Side-chain swaps in a nanobody against a MalT-like TPR protein

The starting design is a 123-residue nanobody (VHH) that sits against the helices of a MalT-like TPR region domain-containing protein from leotiomyceta. The target sequence may be just one domain of that protein. All structures and outcomes here come from computation, with nothing measured by experiment.

Target: MRETVGERDFYTANVAHKIAEHLIRLGRNEEAIAMINDALEIWSVDPNAHKNEIARTTFLKGKLLSDMGEMQKASIAFRVACGLRKDITKEARDLNSLTMEDFDEIVAFWAR

Starting design: QVQLQESGGGLVQPGGSLRLSCAASGDIFDSLWMGWYRQAPGHQRELVAVKGNRRYIKYTESVKGRFTISRDNARKMVYLQMNSLKPEDTAVYYCNAVDFLLLLLGDDDGPYWGQGTQVTVSS

Structure prediction before any mutation:
């Protein structure tokens, strides 16, 4: 049975992001990637409405993929995250200067 | 880049079944939303079914309960099982792939389309 996407599913996607951060700290990288991709799919039903969340979760994906040695996939994720952050904040920053805090700041405080 | 190749079209009688296949190539298959569109002569291309990279599935109303989209990630394949076919299902069917995150960024890397496969439902 496939779940239809609604407002509660968008809230669930933010929770999935936070679970992914925890899984990464535990070294459970494959489970973290699955959680990240679940969250990104939910937001991609209406991506223009969720640019801020997409940017943050995609940045986390880039960091995780980089740590796993998946450098081409990481590069794509970082390009998306940084491009969206620039569009949202109107501030261009080098990827090397960015941290998760820079992306936490662009989402609602309850999702941090 | 993603390249798409459809197969499985043909001529079938009303009430019959066909299974369409789409083979995808490229490095970003895991992030792709994949689907099927169709175009009848004199009509605009319309969505038939879409499958997200994880669990999302959506069908156009006229095919619900008759068509099933499925995905085999290991083989990089997407399928459309079409049952209880009607003359109004006659069209060229196109496989489609898109990475919505790259499109959101304004990237030129998609959407991607196959060349199409003809489905004809006739008595």
């Amino acid at each position: 049975m496939r779940e239809t996407v609604g407002e509660r599913d968008f809230y669930t996607a933010n929770v999935a992001h936070k679970i992914a951060e925890h899984l990464i700290r535990l070294g459970r990288n494959e489970e973290a990637i699955a959680m990240i991709n679940d969250a990104l799919e939910i937001w991609s039903v209406d991506p223009n409405a969720h640019k801020n969340e997409i940017a943050r979760t995609t940045f986390l994906k880039g960091k995780l993929l980089s740590d796993m040695g998946e450098m081409q996939k990481a590069s794509i994720a970082f390009r998306v995250a940084c491009g969206l952050r620039k569009d949202i904040t109107k501030e261009a920053r080098d990827l090397n200067s960015l941290t998760m805090e820079d992306f936490d700041e662009i989402v609602a405080f309850w999702a941090r | 880049q993603v390249q798409l190749q459809e197969s499985g079209g043909g001529l079938v009688q009303p009430g019959g079944s066909l299974r369409l296949s789409c083979a995808a190539s490229g490095d970003i298959f895991d992030s792709l939303w994949m689907g099927w569109y169709r175009q009848a002569p004199g009509h605009q291309r319309e969505l038939v079914a879409v499958k997200g990279n994880r669990r999302y599935i959506k069908y156009t109303e006229s095919v619900k309960g008759r068509f099933t989209i499925s995905r085999d990630n290991a083989r990089k394949m997407v399928y459309l099982q079409m049952n209880s076919l009607k003359p109004e299902d006659t069209a060229v069917y196109y496989c489609n792939a898109v990475d919505f995150l790259l499109l959101l960024l304004g990237d030129d890397d998609g959407p991607y389309w196959g060349q199409g496969t003809q489905v004809t439902v006739s008595s």

Numbering runs sequentially along each chain, without an antibody scheme. In the binder's CDR2, residues 53 to 56 form backbone hydrogen bonds with target Glu41, while Arg54 and Arg55 make salt bridges to target Asp38. In CDR1, Trp33 lies against target Glu41, Ser44 and Val45, and Asp30 pairs with target Lys73. CDR3 spreads Phe100, Leu101, Leu104 and Leu105 over a largely nonpolar surface, and its Asp107 pairs with target Arg79. Every swap is made in the binder and compared with the baseline, the best design so far.

Round 1 tries Asn53Arg, which seems in the prediction to hurt binding badly. Asn53 has a backbone hydrogen bond with target Glu41, and the variant cannot be placed reliably. A long arginine may not fit this turn, despite the acidic residues nearby.

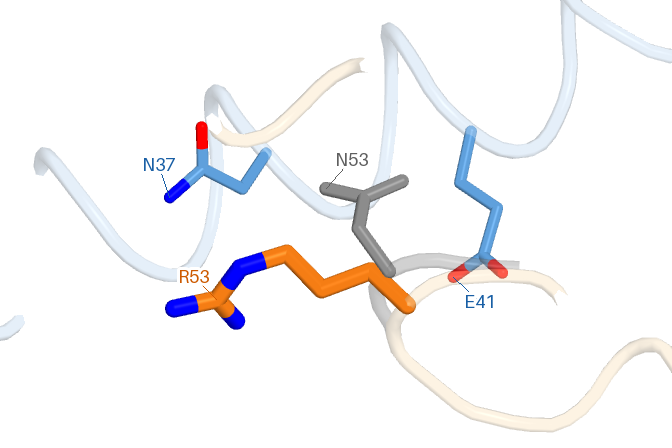
Asn53Arg beside target Asn37 and Glu41, with the old side chain gray, the new one orange and target residues blue. Throughout, dashed lines are the polar contacts of just the one model drawn; the description keeps to bonds found in a majority of the models.

Round 2 builds Arg54Lys with Leu101Tyr from the baseline, giving a much weaker predicted binder. Arg54 lies along target Ala34, Asn37, Asp38 and Glu41, and Leu101 touches target Leu40 and Ile54. Lysine keeps the charge but offers fewer hydrogen bonds, and tyrosine adds bulk. With no dependable pose, neither swap can be singled out.

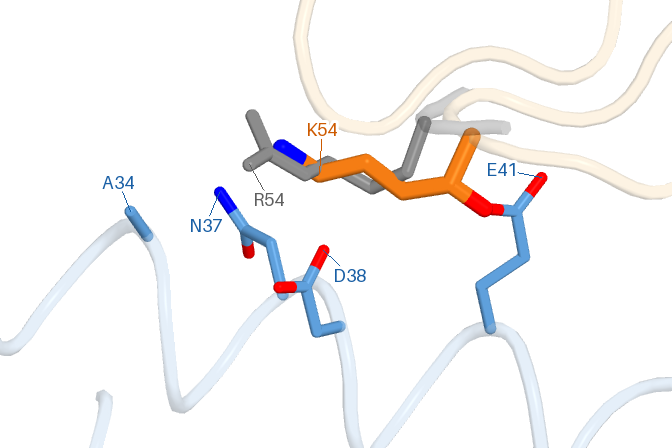
Arg54Lys with target Ala34, Asn37, Asp38 and Glu41.

Round 3 is mutant Arg55Phe, and predicted binding is preserved. The salt bridge to target Asp38 gives way to a ring resting on target Asp38, Glu41 and Ile42, while the backbone bond stays. The binder shifts, gaining CDR3 contacts but losing Asp30's link to target Lys73, so gains and losses may cancel. The swap is not kept.

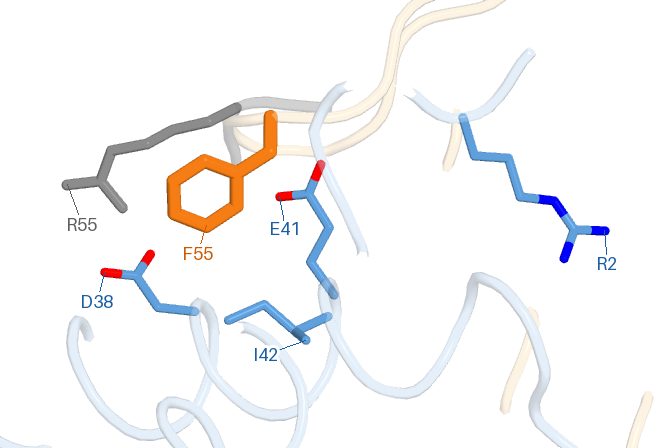
Arg55Phe with target Arg2, Asp38, Glu41 and Ile42.

Round 4 assesses Tyr56Ser with Leu105Ile, and the binder is predicted to outperform the baseline. The small serine still touches target Glu41 but gives up tyrosine's contact with target Val45. Isoleucine stays on target Arg79 and Val80 and reaches Leu84 in place of Gly83, plausibly a better nonpolar fit. The pose moves, bringing Phe29 onto target Ile76 and Asp30 from target Lys73 to Asn37. Both swaps enter the baseline, and this round cannot divide the credit.

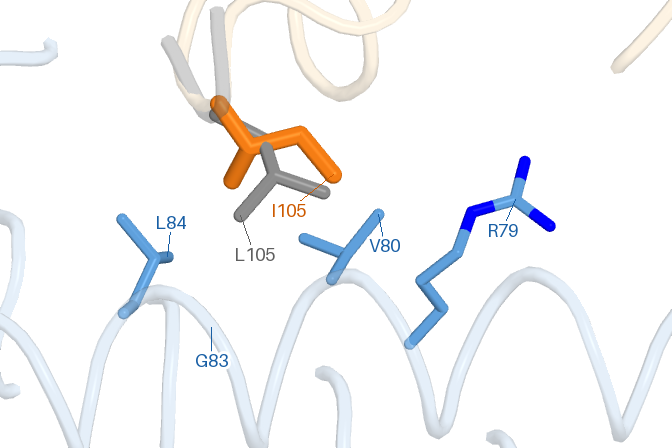
Leu105Ile with target Arg79, Val80, Gly83 and Leu84.

In round 5, Trp33Tyr likely loses to the baseline on modelled binding. Both rings hydrogen-bond to target Ser44, and tyrosine also packs against it, so the contacts do not explain the loss.

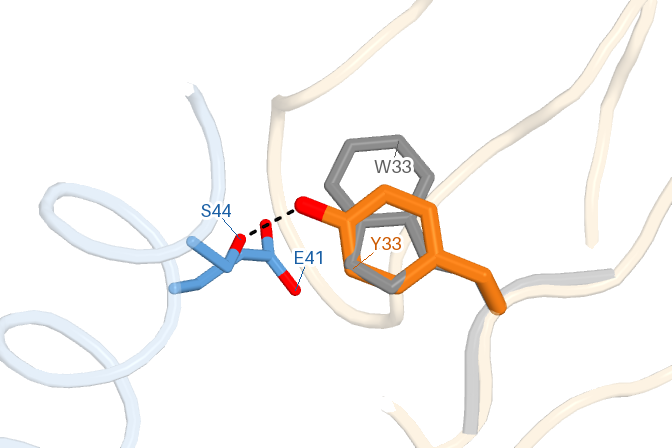
Trp33Tyr with target Glu41 and Ser44.

Round 6 tries Asp30Trp with Arg54Gly, and the pair seems to hurt predicted binding sharply. Tryptophan lies against target Lys61, Lys73 and Ile76, but cannot reproduce aspartate's hydrogen bond to target Asn37 or salt bridge to Lys61. Glycine keeps only the backbone bond with target Glu41. Removing two charge pairs at once is a plausible cause.

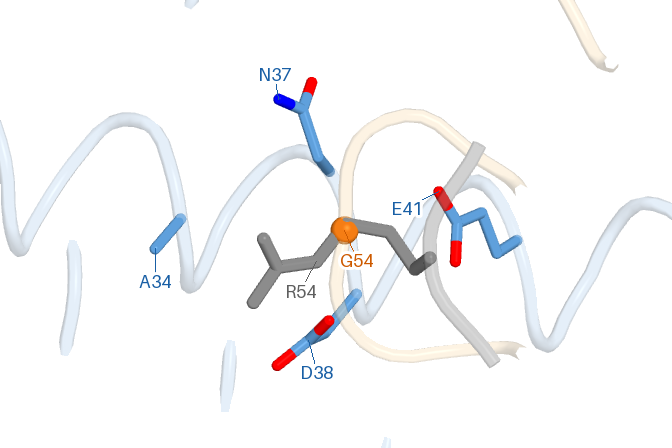
Arg54Gly with target Ala34, Asn37, Asp38 and Glu41.

Round 7 builds Trp33Tyr with Arg54Tyr, and this is by far the weaker binder in the model. Tyr33 behaves as before. Tyr54 covers target Asp38, Glu41 and Ile42 without a salt bridge, and Asp30 leaves target Asn37. The drop exceeds that for Trp33Tyr alone, suggesting that losing the arginine carries its own cost.

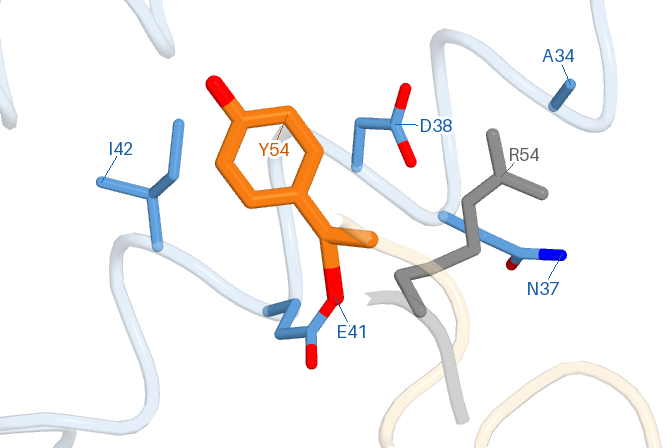
Arg54Tyr with target Ala34, Asn37, Asp38, Glu41 and Ile42.

Round 8 returns to Arg55Phe, now alongside Ser56 and Ile105, and predicted binding is enhanced. The ring again trades a salt bridge for packing on target Asp38, Glu41 and Ile42, although neighboring Arg54 loses some packing. The pose adopted in round 4 may suit the ring better, a reminder that a swap's value depends on its background. Phe55 joins the baseline.

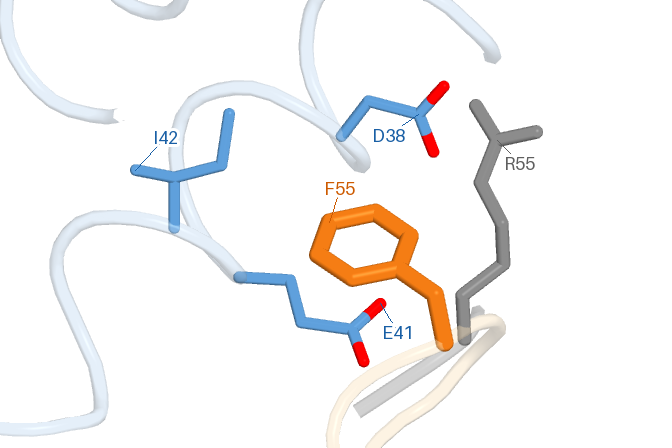
Arg55Phe with target Asp38, Glu41 and Ile42.

Round 9 assesses Phe100Thr with Asp107Gln, and the binder underperforms the baseline in the prediction. Phenylalanine covers target Leu40 and Ser44, whereas the small threonine only grazes Ser44. Glutamine still touches target Arg79 but has no charge to pair with it. Either loss could outweigh the packing gained elsewhere in CDR3.

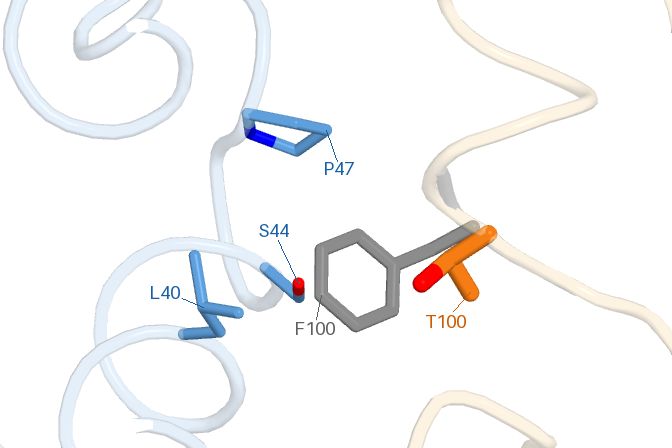
Phe100Thr with target Leu40, Ser44 and Pro47.

In round 10, the reversion Ile105Leu likely loses heavily on computed binding. Leucine keeps target Arg79 and Val80 but misses Leu84. Farther away, Phe29 leaves target Ile76 and Ser56 loses a hydrogen bond to target Glu41. The two side chains differ only in branching, so isoleucine's shape appears to help seat the whole binder.

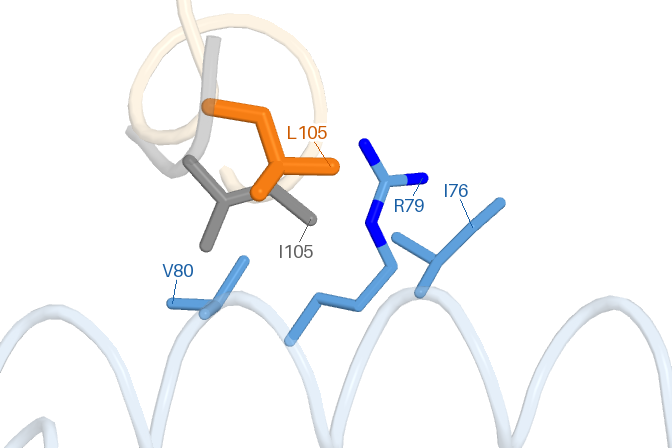
Ile105Leu with target Ile76, Arg79 and Val80, the old binder laid onto the new pose.

Round 11 tries Phe29Ser with Ile57Thr, which seems to help predicted binding. Serine gives up the ring's contact with target Ile76, and position 57 has no consistent target contact before or after. Both swaps make the binder more polar, but the contacts offer no explanation for the gain. Both are carried forward.

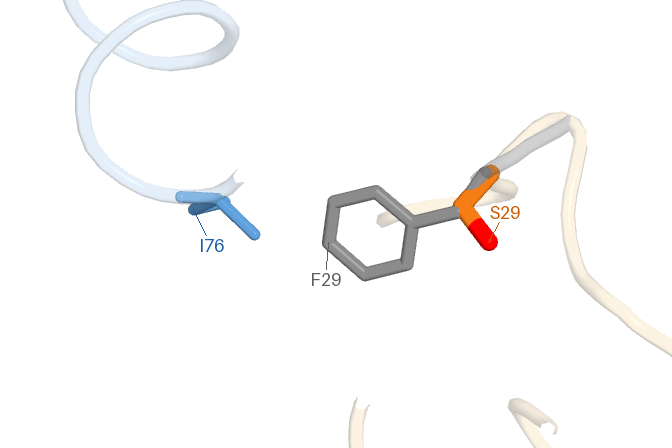
Phe29Ser with target Ile76.

Round 12 builds Gly52His with Phe100Gln, and the variant is expected to bind much more weakly. Gly52 just brushes target Glu41, and Phe100 rests on target Leu40 and Ser44. No trustworthy pose emerges. Histidine may crowd CDR2, or polar glutamine may be a poor substitute for the ring.

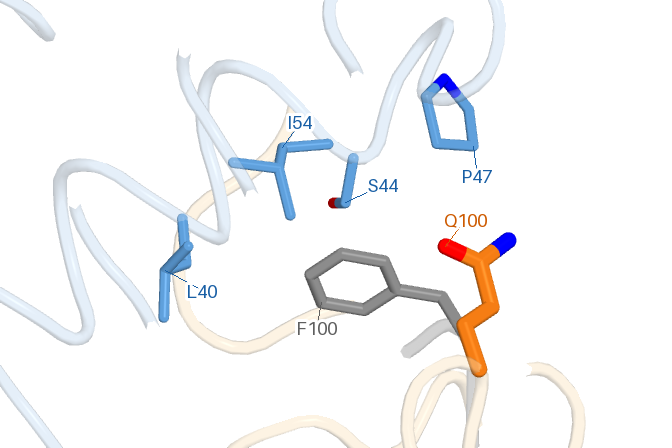
Phe100Gln with target Leu40, Ser44, Pro47 and Ile54, the variant laid onto the earlier design's pose.

Round 13 is mutant Trp33Arg with Phe100Val, and modelled binding is greatly diminished. Arginine hydrogen-bonds to the backbone of target Ser44 but lacks tryptophan's packing on Ser44 and Val45. Valine touches target Pro47 instead of Leu40 and Ser44. This stretch of helix loses both aromatic rings, which probably accounts for the drop.

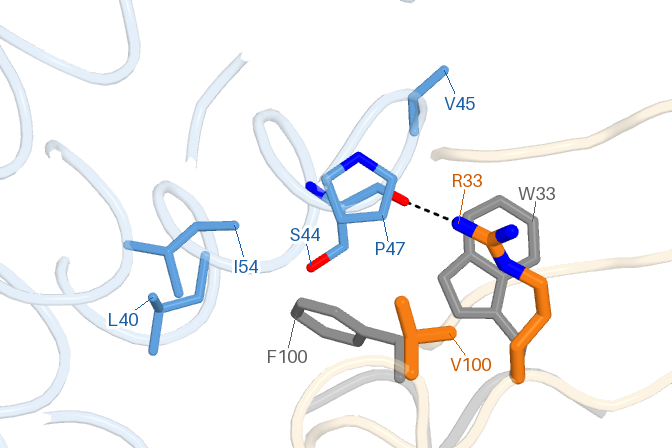
Phe100Val and Trp33Arg with target Leu40, Ser44, Val45, Pro47 and Ile54.

Round 14 assesses Gly52Leu with Arg54His, and the binder is predicted to fall far short of the baseline. Leu52 gains a backbone hydrogen bond with target Ser44, while His54 stays on target Glu41 without the salt bridge to Asp38. The pose shifts, and Trp33 slides from target Ser44 and Val45 to Pro47. Added bulk, lost charge or both could be responsible.

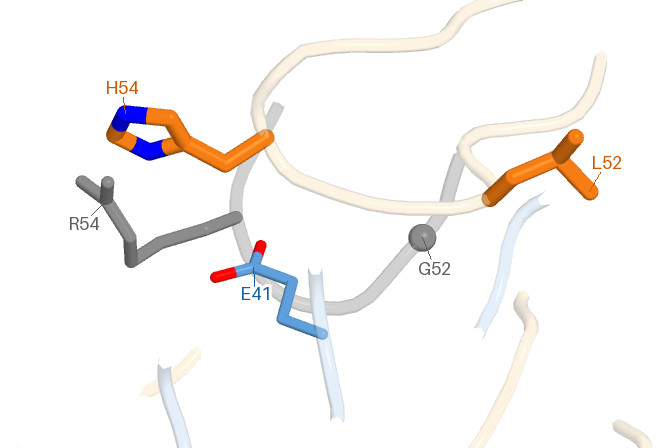
Arg54His and Gly52Leu with target Glu41, the old binder laid onto the new pose.

In round 15, Phe55Lys likely loses by a wide margin on predicted binding. Lysine retains the backbone bond with target Glu41 but neither packs like the ring nor bridges to target Asp38. Arg54 regains packing, apparently too little to compensate. Positive charge alone does not seem to be enough here, even beside acidic residues.

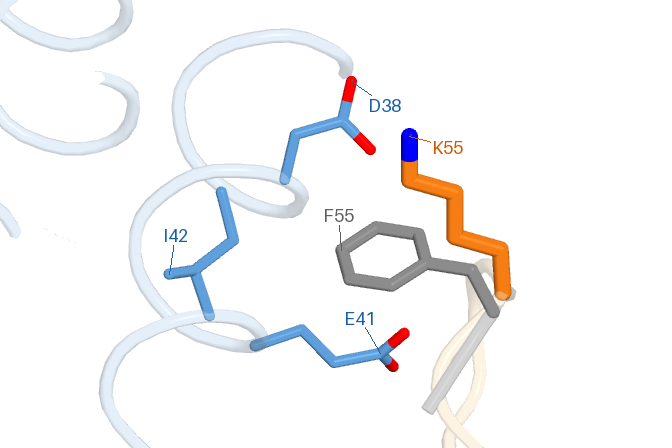
Phe55Lys with target Asp38, Glu41 and Ile42.

Round 16 tries Leu102Met with Ile105Leu, and the pair seems to hurt modelled binding severely. Position 102 is marginal either way: leucine skims target Ile76, Arg79 and Val80, and methionine only Ile76. Leu105 again misses target Leu84, which in light of round 10 may be sufficient explanation.

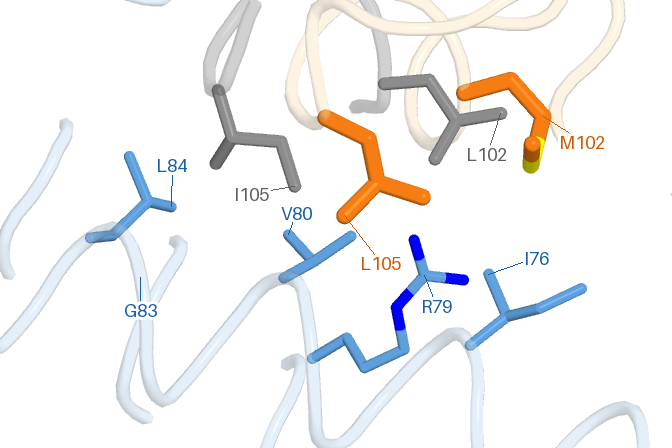
Ile105Leu and Leu102Met with target Ile76, Arg79, Val80, Gly83 and Leu84.

The best design overall is the baseline from round 11, carrying Phe29Ser, Arg55Phe, Tyr56Ser, Ile57Thr and Leu105Ile. Its interface is modelled with confidence, and it is predicted to bind far better than the start.

Final design: QVQLQESGGGLVQPGGSLRLSCAASGDISDSLWMGWYRQAPGHQRELVAVKGNRFSTKYTESVKGRFTISRDNARKMVYLQMNSLKPEDTAVYYCNAVDFLLLLIGDDDGPYWGQGTQVTVSS

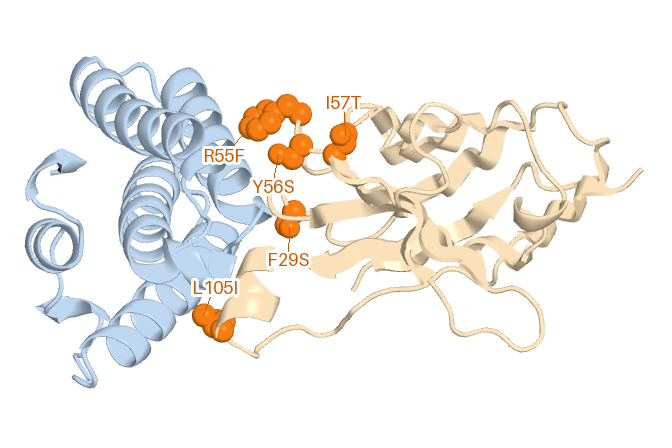
The whole final complex, with the target pale blue, the binder pale orange and side chains that differ from the start as orange spheres.

Against this target, the predictions favor a CDR2 whose residues 53 to 56 hold target Glu41 through backbone hydrogen bonds. Around that anchor they favor Arg54 paired with target Asp38, a phenylalanine at 55 reaching target Ile42, and a small polar Ser56, though the serine is never tested alone. They also favor large aromatics, Trp33 and Phe100, flanking target Ser44, and an isoleucine at 105 reaching target Val80 and Leu84. Leu101 and Leu104 complete the nonpolar patch, while Asp30 and Asp107 meet target Lys61 and Arg79. Positions 29 and 57 accept small polar residues.

The clearest things to avoid, each predicted to lose as a single swap, are tyrosine at 33, arginine at 53, lysine at 55 and leucine at 105. Enlarging Gly52, replacing Arg54 or Phe100, and removing either aspartate's charge also look unfavorable, although that evidence comes only from paired swaps.